# A nanobody against a DUF6547 family protein

The target, a DUF6547 family protein from *Angelakisella massiliensis*, has this sequence: MDKGTKLYQEMMDGLVKMSRSCAGASNLRRGKAPGDSSEQLNLVLSQLSEEQRNVLADYLLAAYVDGIYDTLDHLEWLRCVKNMSISLEGEELPAGKYEGLSYDFIGRRQGWEWPCE

The starting binder is this nanobody: QVQLQESGGGLVQAGGSLRLSCAASGRTYGLYMMGWFRKAPGKEREFVAAINMVSDYIYYADSVKGRFAFSRDNAKNTVYLQMNSLKPEDTAVYYCVAASSLPLFPRAPEEYDYWGQGTQVTVSS

Structure prediction before any mutation:
């Protein structure tokens, strides 16, 4: 596997790892956000059951994941229309080798395996 | 257009175990929940368990918590329900379910827009 393909897969897997949690969702599940600015939020959270907090945390995490997906989707459009490229360590990452930025991200997150080479 | 196929049902003695499987096929991108409901004769559909496909958080009905274990095979879009310490009151048709939108009420059957054909689980004394 060439260096550009390896870096692409690592970048995508890094985004998947990042997408597994966010501070907001973690705070909702725990029922408490840190800091003085969170006092009002914590009053609301204290009135919710554990299940209700997890429903809201899942909603927030889904929105977080959707934000990453939509960003990648826009970047894929820029690749196709404006000839935008992405380089890491001086290597231009492959264009169009797989399903595209957004689809590769969500597919990997959902268990799609990288093709063997 | 998602198809759900259940397997693993059958007849088992009280105290025994069964493992249900549900494979999702078709346009499975964008599924937010997968889970199980059951229906016994003369009763309403009852929530059993469900997993949020984004977070992997799992919801259990109180009646099965500690006895049933939900798991997921990410690569195959398949969920499993390991049912241990089965009781005659677990006898029902078990339906695999899925939702293409995030539920506000994950225990409510109307939150799920895809339903399998069901698999019979019978627990004898």
């Amino acid at each position: 596997m060439d260096k550009g393909t390896k870096l692409y897969q690592e970048m995508m897997d890094g985004l998947v790892k990042m997408s597994r949690s966010c501070a907001g969702a973690s705070n909702l599940r725990r029922g408490k956000a840190p800091g003085d600015s969170s006092e009002q939020l914590n009053l609301v959270l204290s009135q919710l059951s554990e299940e209700q907090r997890n429903v809201l945390a899942d909603y927030l995490l889904a929105a977080y994941v959707d934000g990453i997906y939509d960003t990648l989707d826009h970047l894929e459009w820029l690749r196709c229309v404006k000839n935008m490229s992405i380089s890491l360590e001086g290597e231009e990452l492959p264009a169009g080798k797989y399903e595209g930025l957004s689809y590769d991200f969500i597919g990997r997150r959902q268990g799609w395996e990288w093709p063997c080479e | 257009q998602v198809q759900l196929q259940e397997s693993g049902g059958g007849l088992v003695q009280a105290g025994g175990s069964l493992r249900l499987s549900c494979a999702a096929s078709g346009r499975t991108y964008g599924l937010y929940m997968m889970g199980w409901f059951r229906k016994a004769p003369g009763k309403e559909r009852e929530f059993v368990a469900a997993i949020n496909m984004v977070s992997d958080y799992i919801y259990y009905a109180d009646s099965v918590k500690g006895r049933f274990a939900f798991s997921r095979d990410n690569a195959k879009n398949t969920v499993y329900l390991q049912m241990n310490s089965l009781k005659p009151e677990d006898t029902a048709v078990y339906y695999c379910v899925a939702a293409s939108s995030l539920p506000l009420f994950p225990r409510a059957p109307e939150e799920y827009d895809y339903w399998g054909q069901g698999t019979q689980v019978t627990v004898s004394s």

The site is mostly helical, with acidic E51, D58 and D66 near hydrophobic V55, Y59, L61, A62 and I106. Numbering is sequential along each chain, not by an antibody scheme. All structures and outcomes here come from computation rather than measurement.

## CDR3 and CDR1

Trial 1 makes L102S and P106V in the binder's CDR3, where L102 rests against target Y59 and P106 against target V55. In this variant, the predicted bond with the target is stronger than at the start, and it becomes the current lead. V106 still meets V55, while S102 only grazes target D58, Y59 and A62. Binder Y32 gains contact with A62 and a hydrogen bond to target D66, and binder Y59 bonds to the backbone of target N54. Binder R107 loses packing against target E51 but keeps their salt bridge. The smaller serine may let neighbouring loops settle closer, though neither substitution is tested alone.

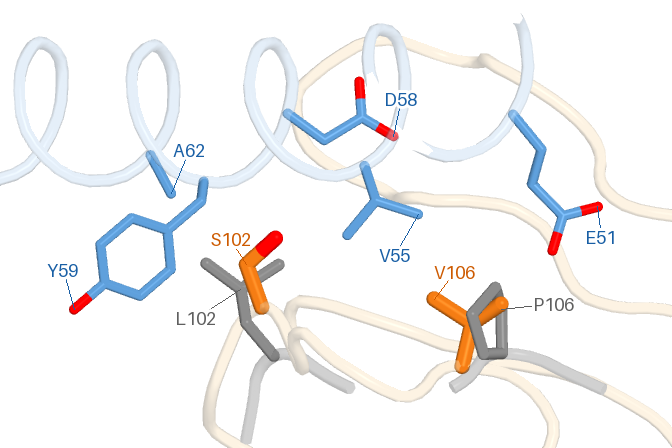
L102S and P106V near target V55, D58, Y59 and A62, with old side chains gray, new ones orange and target residues blue. Only one of the repeated predictions is pictured each time, with dashes for its possible hydrogen bonds; the text goes by what most predictions agree on, which may be fewer bonds.

Trial 2 pairs S102K, at that light contact, with L104V, whose leucine lies against target V55 and Y59. As a result, predicted affinity decreases sharply. The model finds no reliable placement for the binder. Lysine may crowd the interface, or valine may be too short.

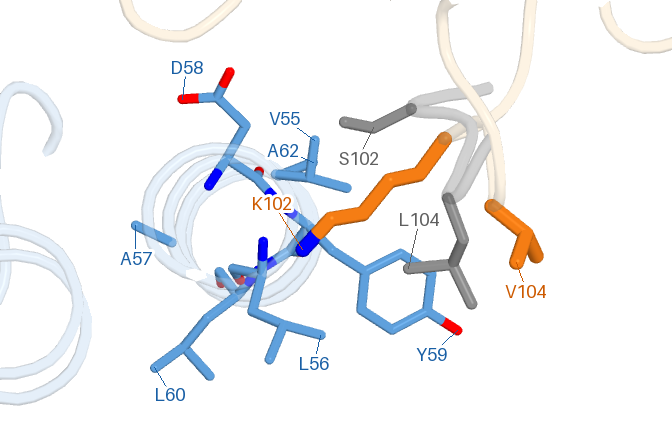
S102K and L104V laid onto the earlier pose, near target V55, D58 and Y59.

Trial 3 makes M33Q in CDR1, at a residue with no lasting target contact. The takeaway is that predicted binding improves, and this becomes the current lead. Q33 also stays off the target, but binder Y59 now lies against target N54, and binder S102 against target Y59. The effect is probably indirect, perhaps through loop positioning.

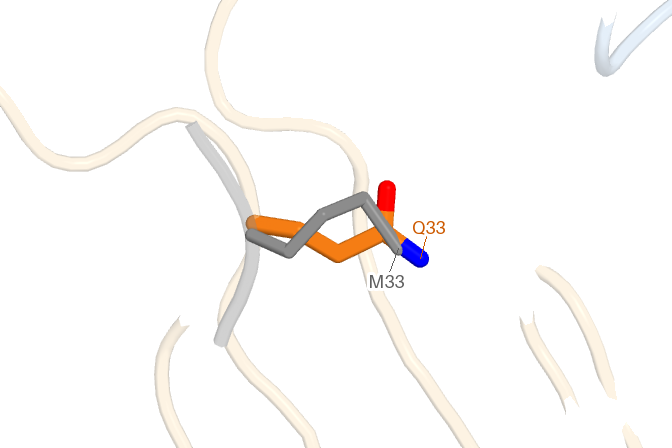
M33Q, with no target residue close enough to draw.

## Target E51, D58 and the patch around I106

Trial 4 combines N52S in CDR2, where asparagine touches target D58, with R107P in CDR3, where arginine forms the salt bridge to target E51. With these substitutions, the binder's predicted affinity falls steeply. No dependable complex emerges. Proline cannot pair with a carboxylate, and serine reaches less far than asparagine, so either could be responsible.

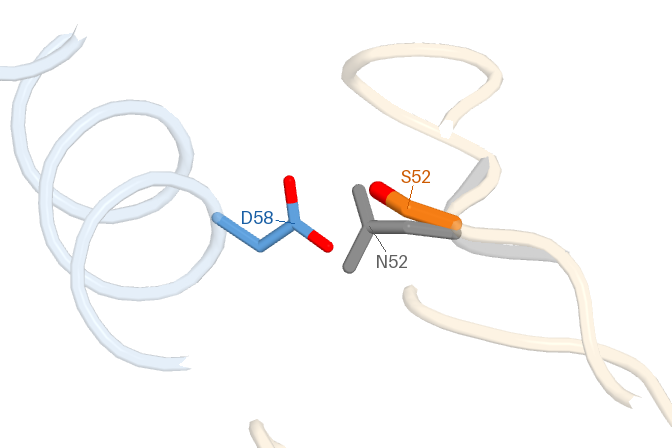
N52S laid onto the earlier pose, beside target D58.

Trial 5 joins R107P, at the same salt bridge, with A108S, at a binder position without steady target contact. With these applied, modelled binding is greatly reduced. The binder's placement is again uncertain. The shared proline is the likely cause, since it removes the charge and constrains the backbone.

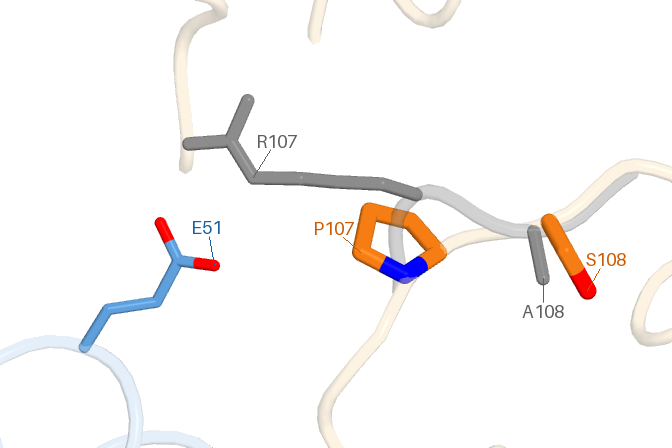
R107P and A108S laid onto the earlier pose, near target E51.

Trial 6 makes Y29W in CDR1. The tyrosine nestles against target Y103 and I106, and its backbone hydrogen-bonds to target Q110. In the Y29W variant, the predicted bond is about as strong as in the current lead, which stays. Tryptophan keeps the backbone bond but loses the packing, suggesting that those side-chain contacts are not decisive.

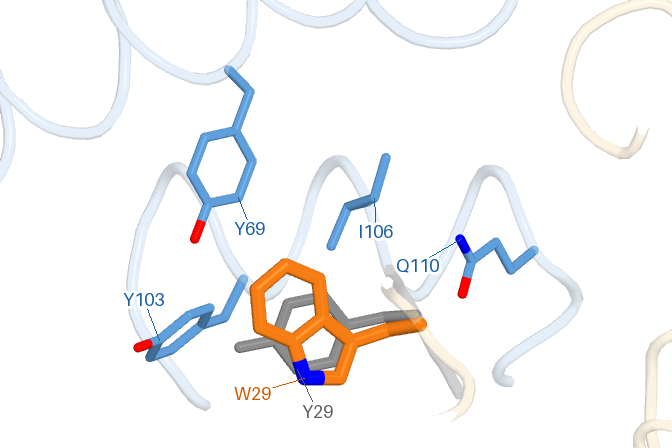
Y29W near target Y103, I106 and Q110.

Trial 7 changes binder S102, which touches target Y59, and R107, the partner of E51, through S102P and R107Y. As a result, computed affinity decreases greatly. P102 meets target Y59 and A62, but Y107 makes no lasting contact, and binder Y59 loses its packing against target E51 and N54. The missing salt bridge is again a plausible cause, although proline may contribute.

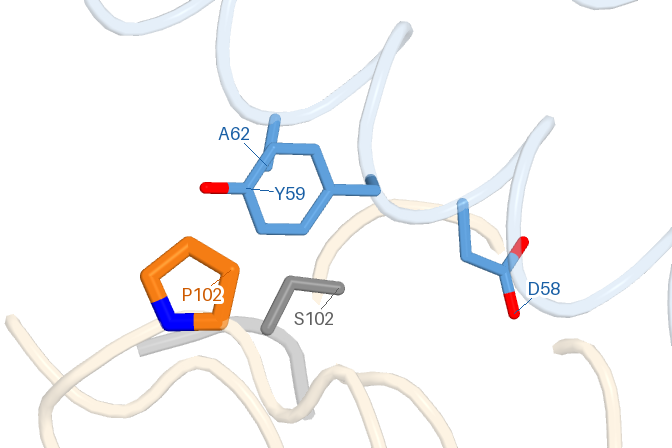
S102P near target D58, Y59 and A62.

## CDR2 and target residues 51 to 62

Trial 8 makes V54I and V106A. Binder V54 sits against target L61 and A62, with a backbone hydrogen bond to target R109, while binder V106 covers target V55. Here, predicted binding deteriorates severely. No trustworthy docking is found. Alanine may leave V55 poorly covered, or isoleucine's shape may fit badly.

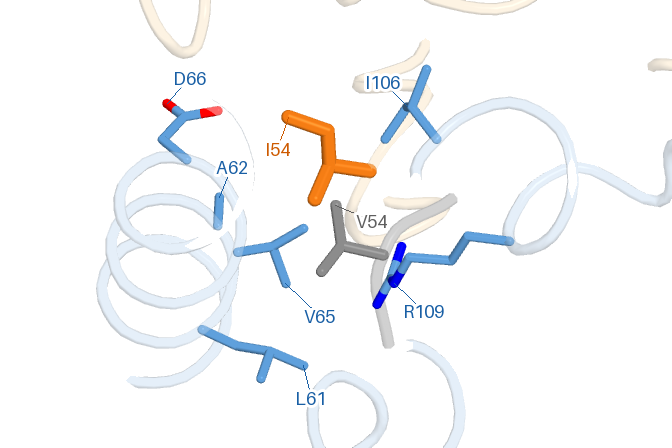
V54I near target L61, A62, V65 and R109.

Trial 9 makes S55K and L104F, where binder S55 hydrogen-bonds to target D58 and L104 contacts target Y59. Through these substitutions, predicted affinity falls a long way. The model cannot place the binder with confidence. Although lysine complements aspartate in charge, it may be too long to replace serine, and phenylalanine may be too bulky.

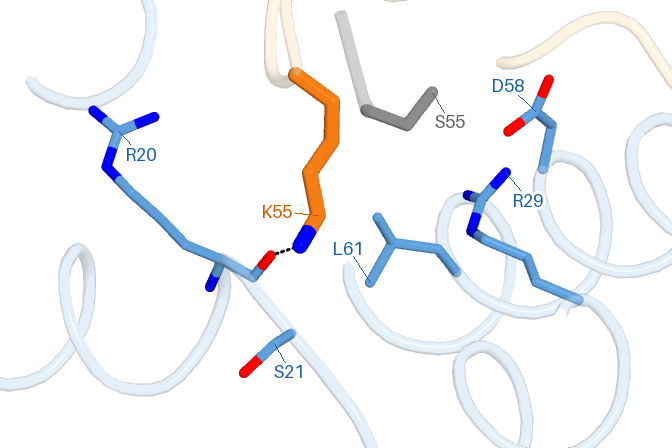
S55K near target D58, R20 and R29.

Trial 10 combines V54L, at the contact with target L61, A62 and R109, with Y59L. Binder Y59 lies along target E51, N54 and V55, hydrogen-bonding to D58 and to the N54 and V55 backbone. With both applied, modelled binding is enhanced, and the variant becomes the current lead. L54 keeps valine's contacts and adds packing against R109, while L59 touches only E51. Binder Y57 loses its hydrogen bond to target N54, and binder S102 shifts from target Y59 to D58. Leucine's longer reach at 54 may outweigh the lost bonds, but its share cannot be separated.

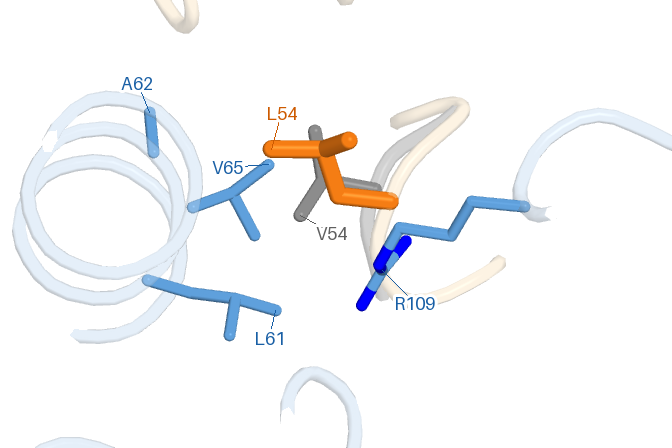
V54L near target L61, A62, V65 and R109.

## CDR3 beside target Y59

Trial 11 makes L104V alone, where the binder's leucine rests on target Y59. In the L104V variant, the predicted bond is far weaker than in the current lead. No reliable complex is obtained. Valine is shorter and branches next to the backbone, so it may miss the ring or distort the loop. This substitution could also account for trial 2.

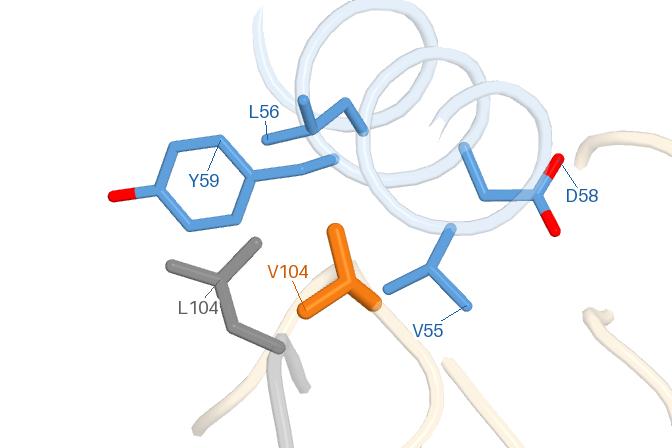
L104V laid onto the earlier pose, near target V55 and Y59.

Trial 12 makes L104M and R107K, at the binder's contacts with target Y59 and E51 respectively. As a result, predicted affinity decreases. M104 still meets Y59 and K107 still forms the salt bridge, so the contacts do not explain the drop. Both replacements may hold their partners less precisely.

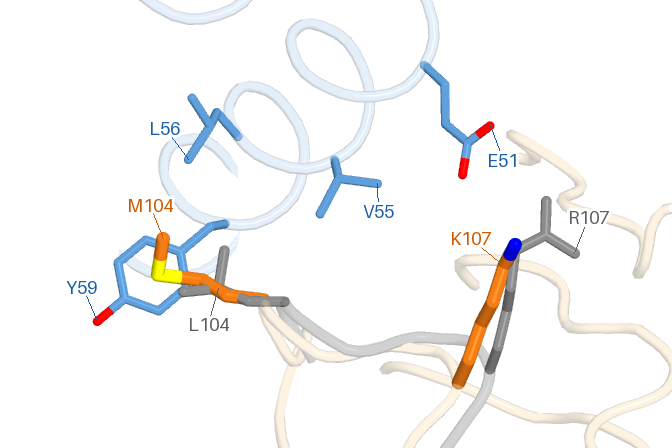
L104M and R107K near target E51, V55 and Y59.

## The CDR2 and CDR1 side of the site

Trial 13 makes L54V and Y57P. Binder L54 touches target L61, A62 and R109, and binder Y57 touches target N54. The upshot is that computed binding deteriorates sharply. The docking becomes uncertain. Earlier leads accommodate valine at 54, so suspicion falls on proline, which removes the ring and may bend CDR2.

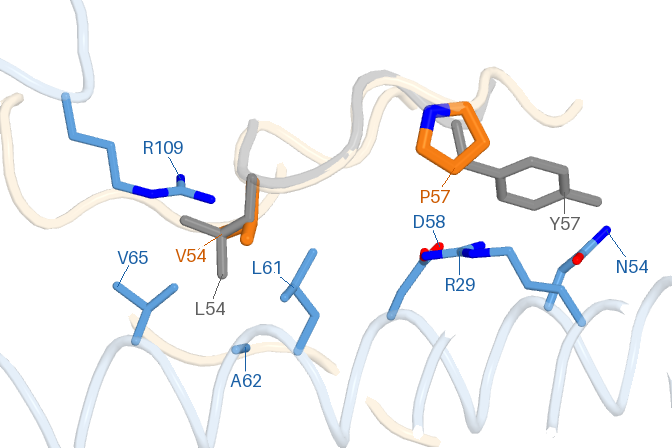
L54V and Y57P near target N54, L61, A62 and R109.

Trial 14 makes Y29H and S102G, where binder Y29 meets target Y103 and I106, and binder S102 meets target D58. With these substitutions, predicted affinity falls steeply. The model settles on no dependable placement. Glycine may loosen CDR3, or histidine may be too small or polar at 29, where tryptophan is tolerated.

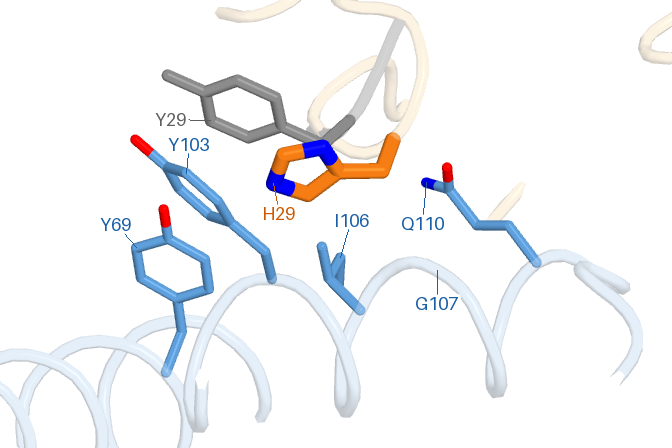
Y29H laid onto the earlier pose, near target Y103, I106 and Q110.

Trial 15 makes Y32I and L54W. Binder Y32 lies against target A62 and D66 and hydrogen-bonds to D66, while L54 meets target L61, A62 and R109. With both applied, modelled binding is greatly reduced. I32 has no steady contact. W54 trades L61 for target V65 and loses the backbone bond to R109, and binder Y29 moves from target Y103 to Q110. The missing hydroxyl and the oversized ring may both contribute.

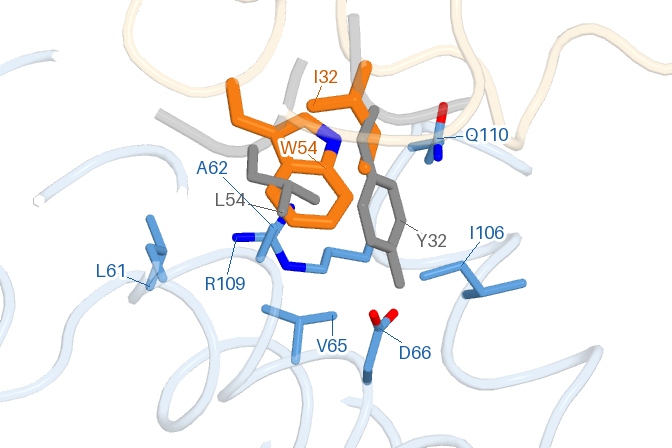
L54W and Y32I near target L61, A62, D66 and R109.

## The whole interface

The best design comes from trial 10 and carries M33Q, V54L, Y59L, L102S and P106V. Its interface is confidently modelled, and its predicted binding is far better than at the start.

Its sequence is: QVQLQESGGGLVQAGGSLRLSCAASGRTYGLYQMGWFRKAPGKEREFVAAINMLSDYILYADSVKGRFAFSRDNAKNTVYLQMNSLKPEDTAVYYCVAASSSPLFVRAPEEYDYWGQGTQVTVSS

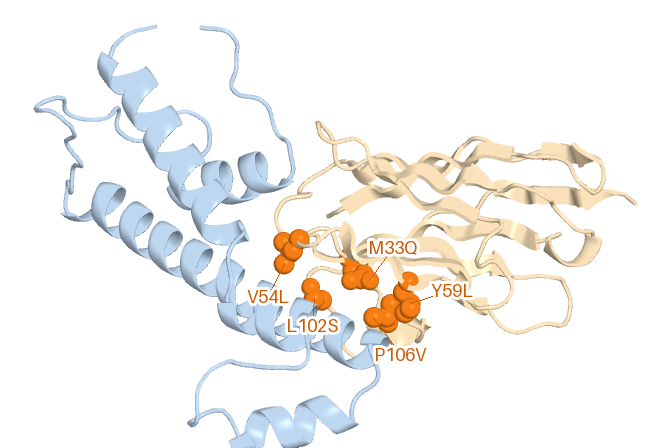
The final complex, with the target pale blue, the binder pale orange and side chains that differ from the start as orange spheres.

The predictions favor a binder that pairs the target's acidic residues with polar partners: arginine at 107 for E51, asparagine at 52 and serines at 55 and 102 around D58, and tyrosine at 32 for D66. They also favor medium-sized aliphatic side chains: leucine at 104 on target Y59, leucine at 54 on target L61, A62 and R109, and valine at 106 on target V55. Binder position 29, near target Y103 and I106, accepts tyrosine or tryptophan, and position 59 can manage without hydrogen bonds. Only glutamine at 33, outside the interface, gives a predicted gain when tested alone.

The clearest thing to avoid is valine at 104. Variants that replace R107, put proline at 57 or 102, lysine at 55 or 102, or tryptophan at 54 also fare poorly in the predictions, but that evidence comes from paired substitutions and is less certain.